# Supplementary Note: Sequential Substitutions in a Minibinder against a Molybdopterin Synthase Sulfur Carrier Subunit

The target is the molybdopterin synthase sulfur carrier subunit from Euwallacea.

Target sequence: MVVKVKLLLFARARELAGKSVDTLILPDALSCHNLLEIIVKQYSLQQIKSNILISVNQDLCHIEDHLSLSEGDEVAIIPPLSGG

Starting minibinder sequence: SEEEYLRALVRNVLRLLRNNPGYFTDEDIESFVELAVAEAKGDAELRLALRFMVEIAREEFGIDFSDIDADELDEDEMVRSMRRAMRRAVESQ

A model of the two together, with the target as the first chain:
């Protein structure tokens, strides 16, 4: 089953993706790891993949977490905080 | 809108800091400050972001920043106030 979520991309993620806000269709049950892989691939975020923070409804998504998503949930991509 | 985007950024940062005790270092907090400053692309936007931060902290976490008046601060004071607000969001009750 799939749900439509709001995606927010900040700072370097916004620059790489070329957009700050999007709507994304996702499985309603997935791991944070799988969520990261989907987003990195779709928005070309490979350069920052290892340091991205992901939040779901303003809660930090730890890589081993399993998610239950609902229609209209918010996913935020918060890139590496220290520059290179 | 740009206003809604900034509010979402501020809310995410505050909630991440508040709800994950022990997870973020002082370096991470400084990086969150830099992120907010970079996404607020001018003094007016930075002032708006600080105003959102004070509002969200009060309403969602019961943290009182009545000593911060964003309208009275220059850029350096705004950055310092933002850093102080983020540090207080990390502190345990």
């Amino acid at each position: 089953m799939v749900v439509k979520v709001k995606l927010l991309l900040f700072a370097r993620a916004r620059e790489l993706a070329g957009k700050s806000v999007d709507t994304l269709i996702l499985p309603d049950a997935l791991s944070c790891h799988n969520l990261l892989e989907i987003i990195v691939k779709q928005y070309s975020l490979q350069q920052i993949k290892s340091n991205i923070l992901i939040s779901v409804n303003q809660d930090l998504c730890h890589i081993e977490d399993h998610l239950s998503l609902s229609e209209g949930d918010e996913v935020a991509i918060i890139p590496p905080l220290s520059g290179g | 809108s740009e206003e809604e985007y900034l509010r979402a950024l501020v809310r995410n940062v505050l909630r991440l800091l508040r709800n994950n005790p022990g997870y973020f270092t002082d370096e991470d907090i400084e990086s969150f400050v830099e992120l907010a400053v970079a996404e607020a692309k001018g003094d007016a936007e930075l002032r708006l972001a600080l105003r959102f931060m004070v509002e969200i902290a009060r309403e969602e976490f019961g943290i009182d920043f009545s000593d911060i008046d964003a309208d009275e601060l220059d850029e350096d004071e705004m950055v310092r106030s933002m850093r102080r607000a983020m540090r207080r969001a990390v502190e345990s009750q």

Every structure, contact and binding outcome in this note is a computational prediction, not a laboratory measurement.

## 1. A8->T and N12->L

Both substitutions lie on the binder's first helix. In the starting design, A8 makes only slight contact with target L8 and F10, while N12 hydrogen-bonds to target S55 and E74. The variant is computed to be unfavorable by a large margin, so the starting design remains the incumbent. L12 now rests against target F10, Q58 and I78, and binder Y5 loses its hydrogen bond to the backbone of target L9. Leucine cannot replace the polar contacts of asparagine, which probably contributes; T8 changes little by contact.

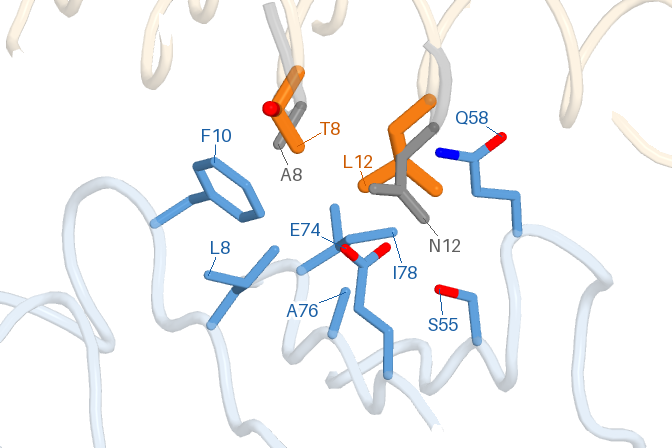
Close-up of N12->L and A8->T, with the old side chains in gray, the new ones in orange and target residues including F10, S55, E74 and I78 in blue. Only one of the repeated predictions is pictured each time, with dashes for its possible hydrogen bonds; the discussion ignores those that don't recur across predictions.

## 2. F32->Y and E39->D

These positions are on the binder's second helix. F32 sits against target L53 and L81. E39 contacts target A11, hydrogen-bonds to its backbone and forms a salt bridge with target R14. With both substitutions the modelled interface deteriorates sharply, and the incumbent is kept. Y32 only grazes target L53, I78 and P79. D39 keeps the A11 contacts but not the salt bridge, perhaps because its side chain is shorter. Binder E2 pairs with R14 instead, which evidently does not rescue the variant.

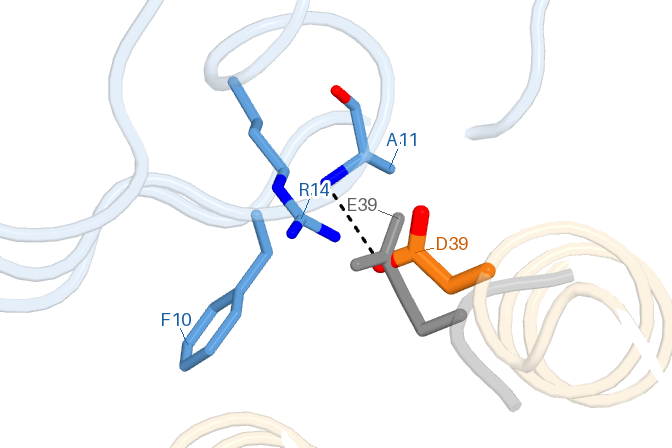
Close-up of E39->D beside target F10, A11 and R14.

## 3. N12->M, L16->S and F24->V

N12 again supplies hydrogen bonds to target S55 and E74. L16, also on the first helix, covers target L60, and F24, in the loop between the helices, sits against target L53. This triple variant scores far below the incumbent, which stands unchanged. The model gives no trustworthy placement, so there are no new contacts to interpret. Two of the substitutions shrink hydrophobic side chains and the third removes a polar one; any of these losses could matter, and their effects cannot be separated.

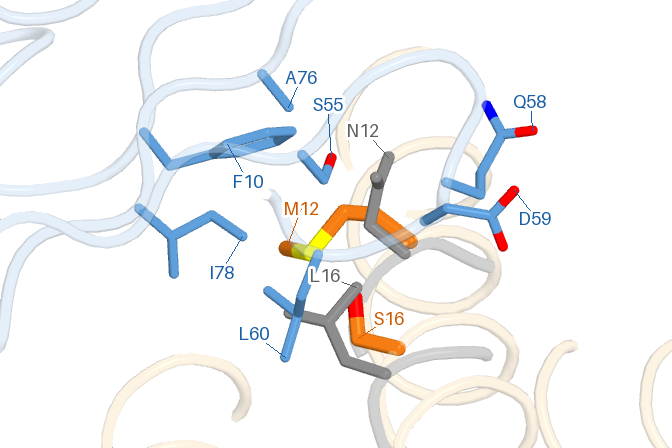
Close-up of N12->M and L16->S near target S55, L60, E74 and I78.

## 4. F24->I and F32->I

Both phenylalanines contact target L53, F24 from the loop and F32 from the second helix; F32 also reaches target L81. Replacing the pair is computed to be strongly unfavorable, and neither isoleucine is carried forward. Once more the predicted pose is too uncertain to read contacts from. Isoleucine is hydrophobic but lacks the flat aromatic ring, so the loss of two rings around L53 is a plausible cause.

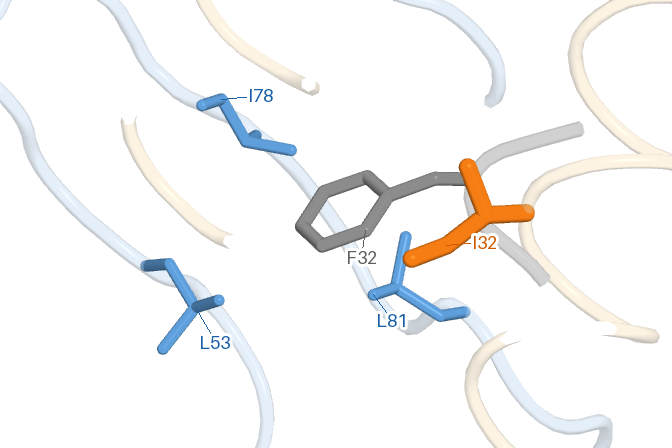
Close-up of F32->I near target L53, I78 and L81.

## 5. L16->M, S31->G and A38->Q

L16 covers target L60 from the first helix. On the second helix, S31 touches target L81 and A38 has no steady target contact. The modelled interface improves, and all three substitutions enter the new incumbent. M16 holds L60 and adds target I78, G31 forms a backbone-to-backbone hydrogen bond with L81, and Q38 lightly touches target E15 and L81. Elsewhere, binder N20 gains a hydrogen bond to target H62. Methionine's long, flexible side chain may help it span two hydrophobic residues, but the three contributions are not isolated.

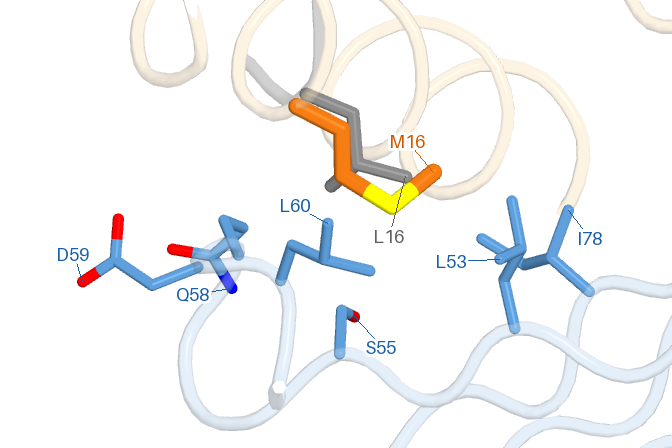
Close-up of L16->M near target L53, L60 and I78.

## 6. F24->H and F32->L

In the incumbent, loop residue F24 rests on target L53 and L60, and F32 on target L53 and P80. The variant scores below the incumbent, by a clear rather than a large margin, and is dropped. H24 retains only slight contact with L53 and L60, while L32 keeps P80 but loses L53. The more polar histidine and the smaller leucine probably both weaken the hydrophobic cover over L53.

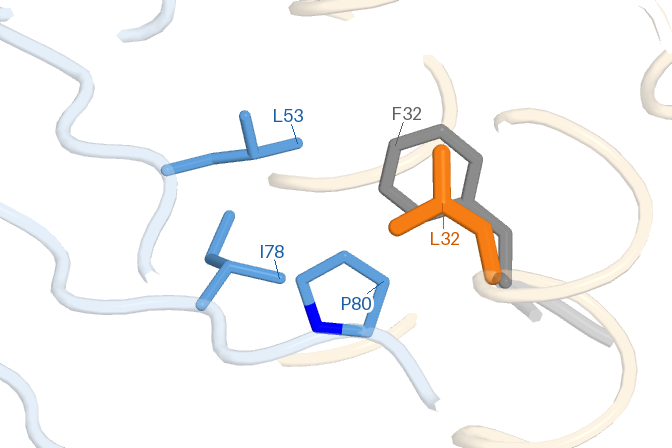
Close-up of F32->L near target L53, I78 and P80.

## 7. F32->W and E39->I

F32 still contacts target L53 and P80. E39 touches target F10 and A11, hydrogen-bonds to the A11 backbone and pairs with target R14. Together these substitutions are computed to be highly unfavorable, leaving the incumbent in place. W32 shifts to target L81, and I39 keeps only F10. Isoleucine can neither hydrogen-bond through its side chain nor balance the charge of R14, a likely part of the problem.

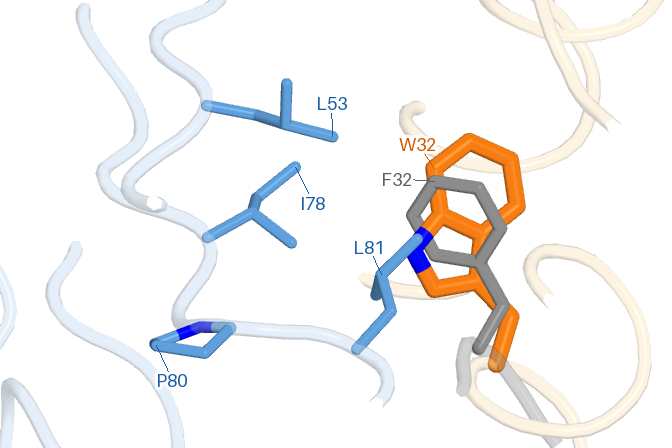
Close-up of F32->W near target L53, I78, P80 and L81.

## 8. E30->Y, F32->H and E39->Q

All three positions are on the second helix. E30 has no steady target contact; F32 covers target L53 and P80; E39 bonds to the A11 backbone and pairs with R14 on the target. The modelled interface deteriorates by a large margin, and none of the three is retained. Y30 still finds no steady partner, H32 moves to target L81, and Q39 hydrogen-bonds to R14 while losing its bond to the A11 backbone. The loss of hydrophobic cover on L53 may weigh most, although the data do not isolate it.

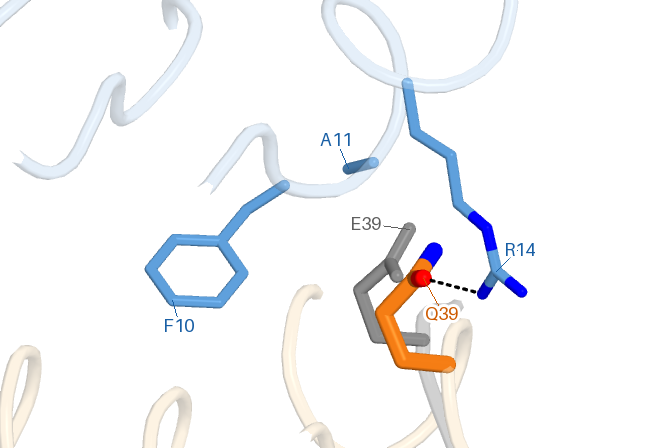
Close-up of E39->Q near target F10, A11 and R14.

## 9. Y5->H and F32->W

Y5, on the first helix, contacts target F10 and S20 and hydrogen-bonds to both R14 and the backbone of L9 on the target. F32 rests on target L53 and P80. This pair scores below the incumbent, which is retained. H5 keeps F10 and S20 but neither hydrogen bond. W32 touches target L53, I78 and L81, yet the backbone bond between binder G31 and L81 disappears. The bulkier tryptophan may disturb its surroundings, though the lost bonds at position 5 could matter as much.

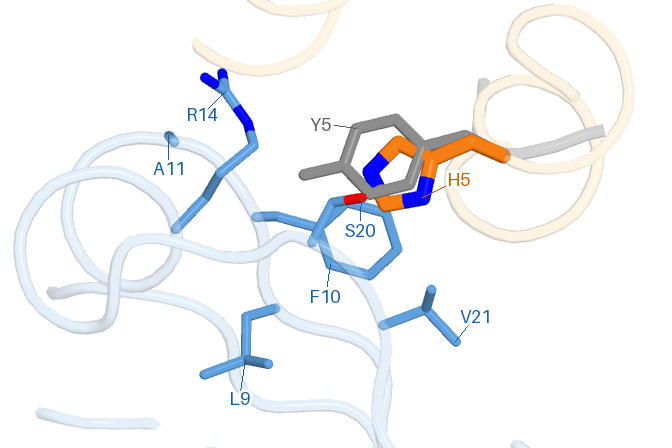
Close-up of Y5->H near target L9, F10, R14 and S20.

## 10. N19->D, E34->Y and E39->R

N19, at the end of the first helix, makes slight contact with target D59. E34 and E39 are on the second helix, the former against target L81 and the latter paired with target R14 and bonded to the A11 backbone. The combination is computed to be unfavorable, and heavily so; the incumbent stays. No reliable pose emerges. Charge offers a reasonable explanation, since D19 would face the acidic D59 and R39 the basic R14.

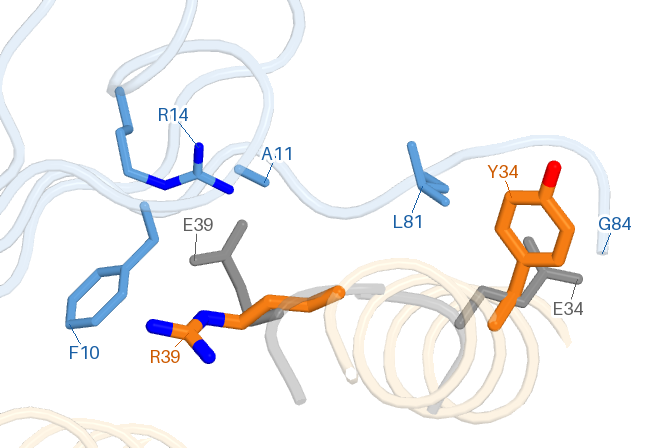
Close-up of E39->R and E34->Y, laid onto the earlier design's pose, near target A11, R14 and L81.

## 11. R15->A, E34->K and E39->L

R15, on the first helix, lies against target Q58. E34 contacts target L81, and E39 holds target A11 and R14 through its hydrogen bond and salt bridge. With these three changes the modelled interface deteriorates, and the incumbent carries on as before. A15 still reaches Q58, K34 has no steady contact, and L39 keeps only target F10. Losing the acidic partner of R14 is a likely cost, but not one this variant isolates.

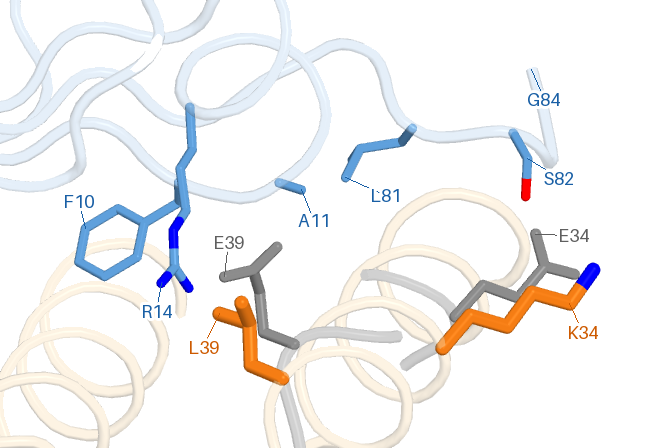
Close-up of E39->L and E34->K near target F10, A11, R14 and L81.

## 12. L9->A and M16->Y

Both residues are on the binder's first helix: L9 sits against target F10, and M16 covers target L60 and I78. The variant scores far below the incumbent, so L9 and M16 remain. Its pose is not dependable, and new contacts cannot be assigned. The changes in size run in opposite directions, alanine leaving less to cover F10 and tyrosine bringing a bulky ring where methionine fits; either could be at fault.

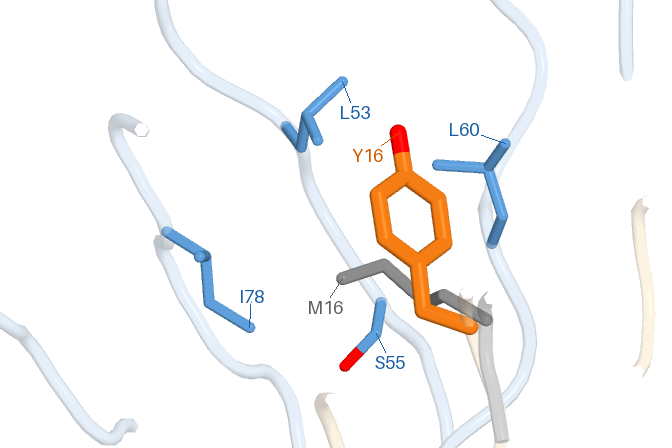
Close-up of M16->Y, laid onto the earlier design's pose, near target L53, S55, L60 and I78.

## 13. E34->R and E39->L

E34 rests on target L81, while E39 contacts target F10 and A11, bonds to the A11 backbone and pairs with R14. This double substitution is computed to be unfavorable, and the incumbent is unchanged. R34 only brushes target L81, S82 and G84, and L39 retains F10 alone. As in the previous variant, leucine gives up the polar and charged contacts of E39, which probably counts against it.

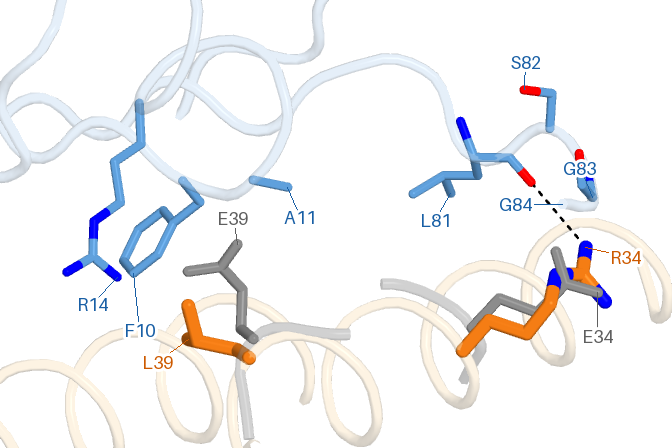
Close-up of E39->L and E34->R near target F10, A11, R14 and L81.

## 14. N12->L, R15->K and E34->D

N12 hydrogen-bonds to target S55 and E74 and touches Q58 and I78. R15 also lies on target Q58, and E34 contacts target L81. The modelled interface deteriorates, and the three original residues are kept. L12 gathers hydrophobic contacts with target F10, A76 and I78, K15 stays on Q58, and D34 loses L81. Extra hydrophobic contact apparently does not make up for N12's lost hydrogen bonds, though the other changes may contribute.

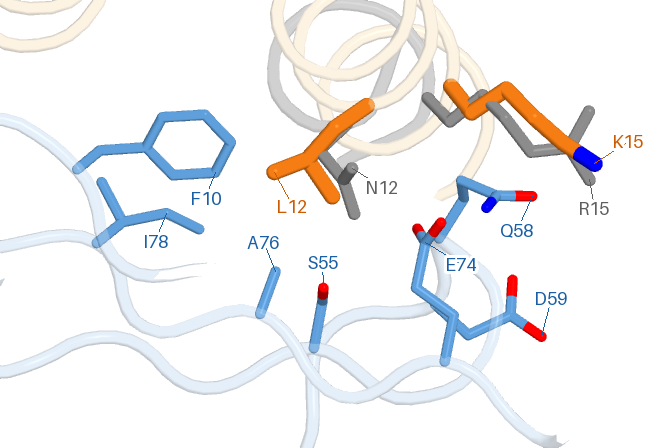
Close-up of N12->L and R15->K near target S55, Q58, E74 and I78.

## 15. L35->F and E39->Q

L35, on the second helix, sits against target A11, P79 and P80. Its neighbor E39 bonds to the A11 backbone and pairs with target R14. Against the incumbent, this variant scores lower by a large margin and is set aside. F35 exchanges P80 for target I78, and Q39 touches A11 without the hydrogen bond. Binder Y5 also loses its bonds to R14 and the L9 backbone. The larger phenylalanine may be hard to accommodate here.

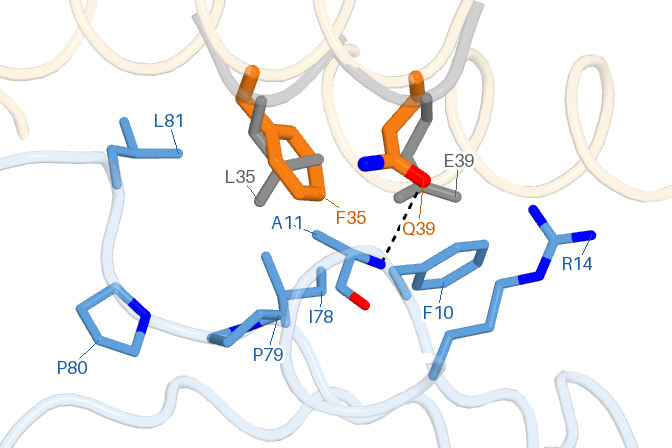
Close-up of L35->F and E39->Q near target A11, R14, I78 and P80.

## 16. Y5->H and E39->Q

Y5 hydrogen-bonds to target R14 and to the backbone of target L9, and rests on F10 and S20. E39 bonds to the A11 backbone and forms the salt bridge with R14. The modelled interface improves, and H5 and Q39 join the incumbent. H5 keeps everything except the bond to R14, and Q39 keeps its bond to the A11 backbone. Binder E2 now forms the salt bridge with R14, which may offset the charge lost at position 39. The two substitutions are not separated.

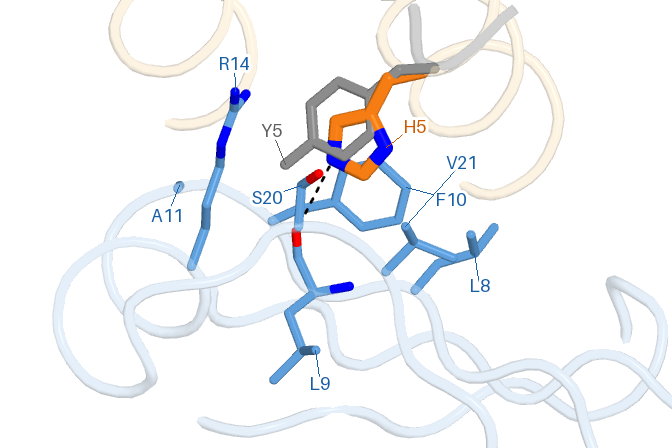
Close-up of Y5->H near target L9, F10, R14 and S20.

## 17. R15->H and L35->A

R15 now hydrogen-bonds to target Q58, through both its side chain and its backbone, and forms a salt bridge with target D59. L35 covers target A11, P79 and P80. The pair is computed to be unfavorable, and the incumbent holds. H15 only rests on Q58, and A35 lightly touches A11 and P79. A weaker charge at one position and a smaller hydrophobic side chain at the other are both plausible causes.

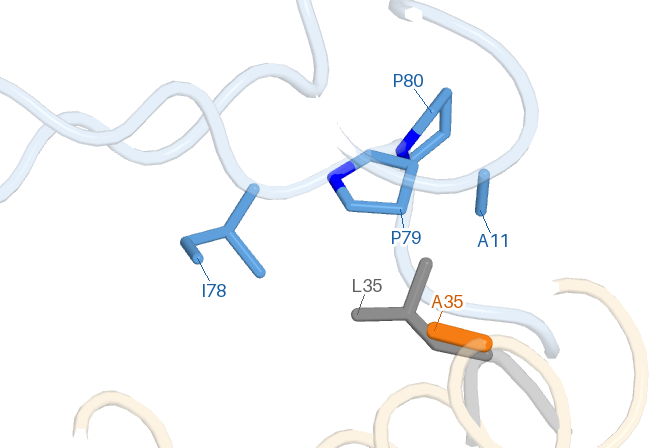
Close-up of L35->A near target A11, I78, P79 and P80.

## 18. N12->Q, E27->Q and E30->Y

N12 bonds to target S55 and E74 and touches Q58 and I78. On the second helix, E27 grazes target S82 and E30 has no steady contact. This variant scores far below the incumbent, and all three substitutions are discarded. Yet Q12 preserves both hydrogen bonds and adds target A76, while Q27 and Y30 have no steady contact. The contacts therefore do not explain so large a loss.

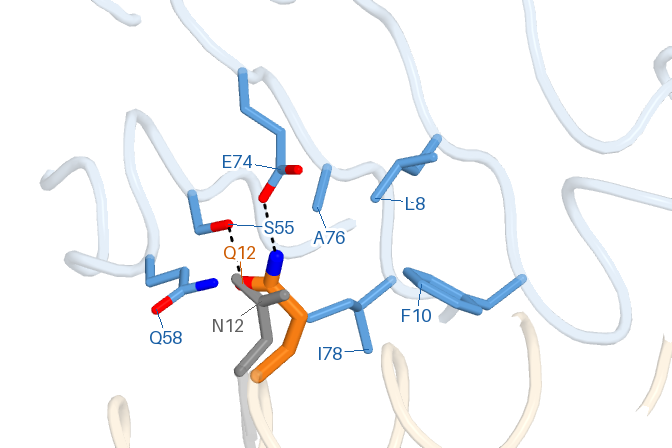
Close-up of N12->Q near target S55, Q58, E74 and A76.

## 19. N20->H and L35->A

N20, in the loop, touches target L60 and hydrogen-bonds to target H62. L35 again covers target A11, P79 and P80. Here the modelled interface deteriorates greatly, and the incumbent is left as it was. H20 bonds to target D59 and rests on L60 and H62, but binder R15 loses its salt bridge with D59. A35 barely reaches its former partners, so lost hydrophobic cover is a reasonable partial explanation.

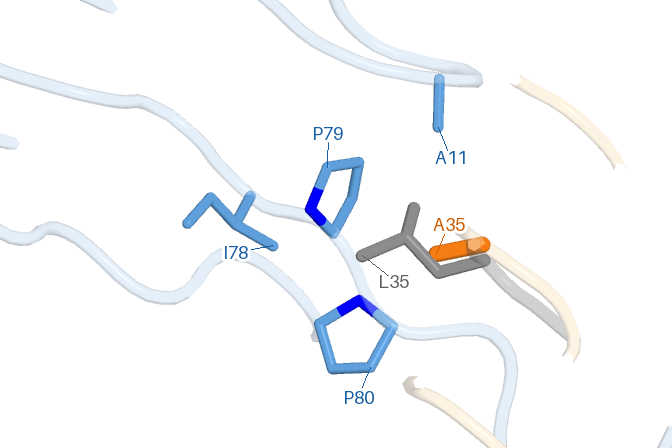
Close-up of L35->A near target A11, I78, P79 and P80.

## Final design

The best predicted design is the variant from trial 16. Relative to the start it carries Y5->H, L16->M, S31->G, A38->Q and E39->Q.

Final minibinder sequence: SEEEHLRALVRNVLRMLRNNPGYFTDEDIEGFVELAVQQAKGDAELRLALRFMVEIAREEFGIDFSDIDADELDEDEMVRSMRRAMRRAVESQ

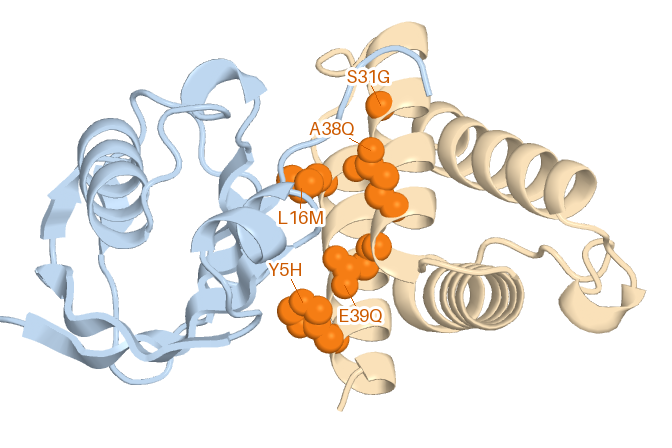
The whole final complex, with the target in pale blue, the binder in pale orange and the side chains that differ from the start as orange spheres.

## What this target wants from a binder

The predictions favor a hydrophobic core with polar contacts around it. Binder F24 and F32 cover target L53, and every variant that replaces either one scores lower, whether the newcomer is aliphatic, polar or a different aromatic. None of these changes is tested alone, but keeping both phenylalanines is the safer choice. Position 16 favors a flexible, medium-sized hydrophobic side chain: methionine appears in an improved variant, serine and tyrosine in poor ones. Leucine is the best-supported residue at position 35, where it covers target A11, P79 and P80; both alanine and phenylalanine accompany losses.

At position 12, asparagine reaches target S55 and E74. Leucine and methionine look unsuitable, and even glutamine, which keeps those bonds, appears in a much weaker variant. R15 suits target Q58 and D59, with alanine, lysine and histidine all found in lower-scoring combinations.

Around target R14, the predictions favor an acidic partner, but its position can vary: E39 fills the role at first and E2 does so in the final design. Position 39 also benefits from a polar side chain that bonds to the A11 backbone. Glutamine succeeds there alongside H5 but not in two other combinations, so its value depends on context. Hydrophobic residues or arginine at 39 are best avoided.

Near target L81, glycine at position 31 and glutamate at position 34 are the favored choices, although glycine's benefit is not isolated from its companions. Since most substitutions arrive in groups, these preferences are best treated as starting points for single-change comparisons.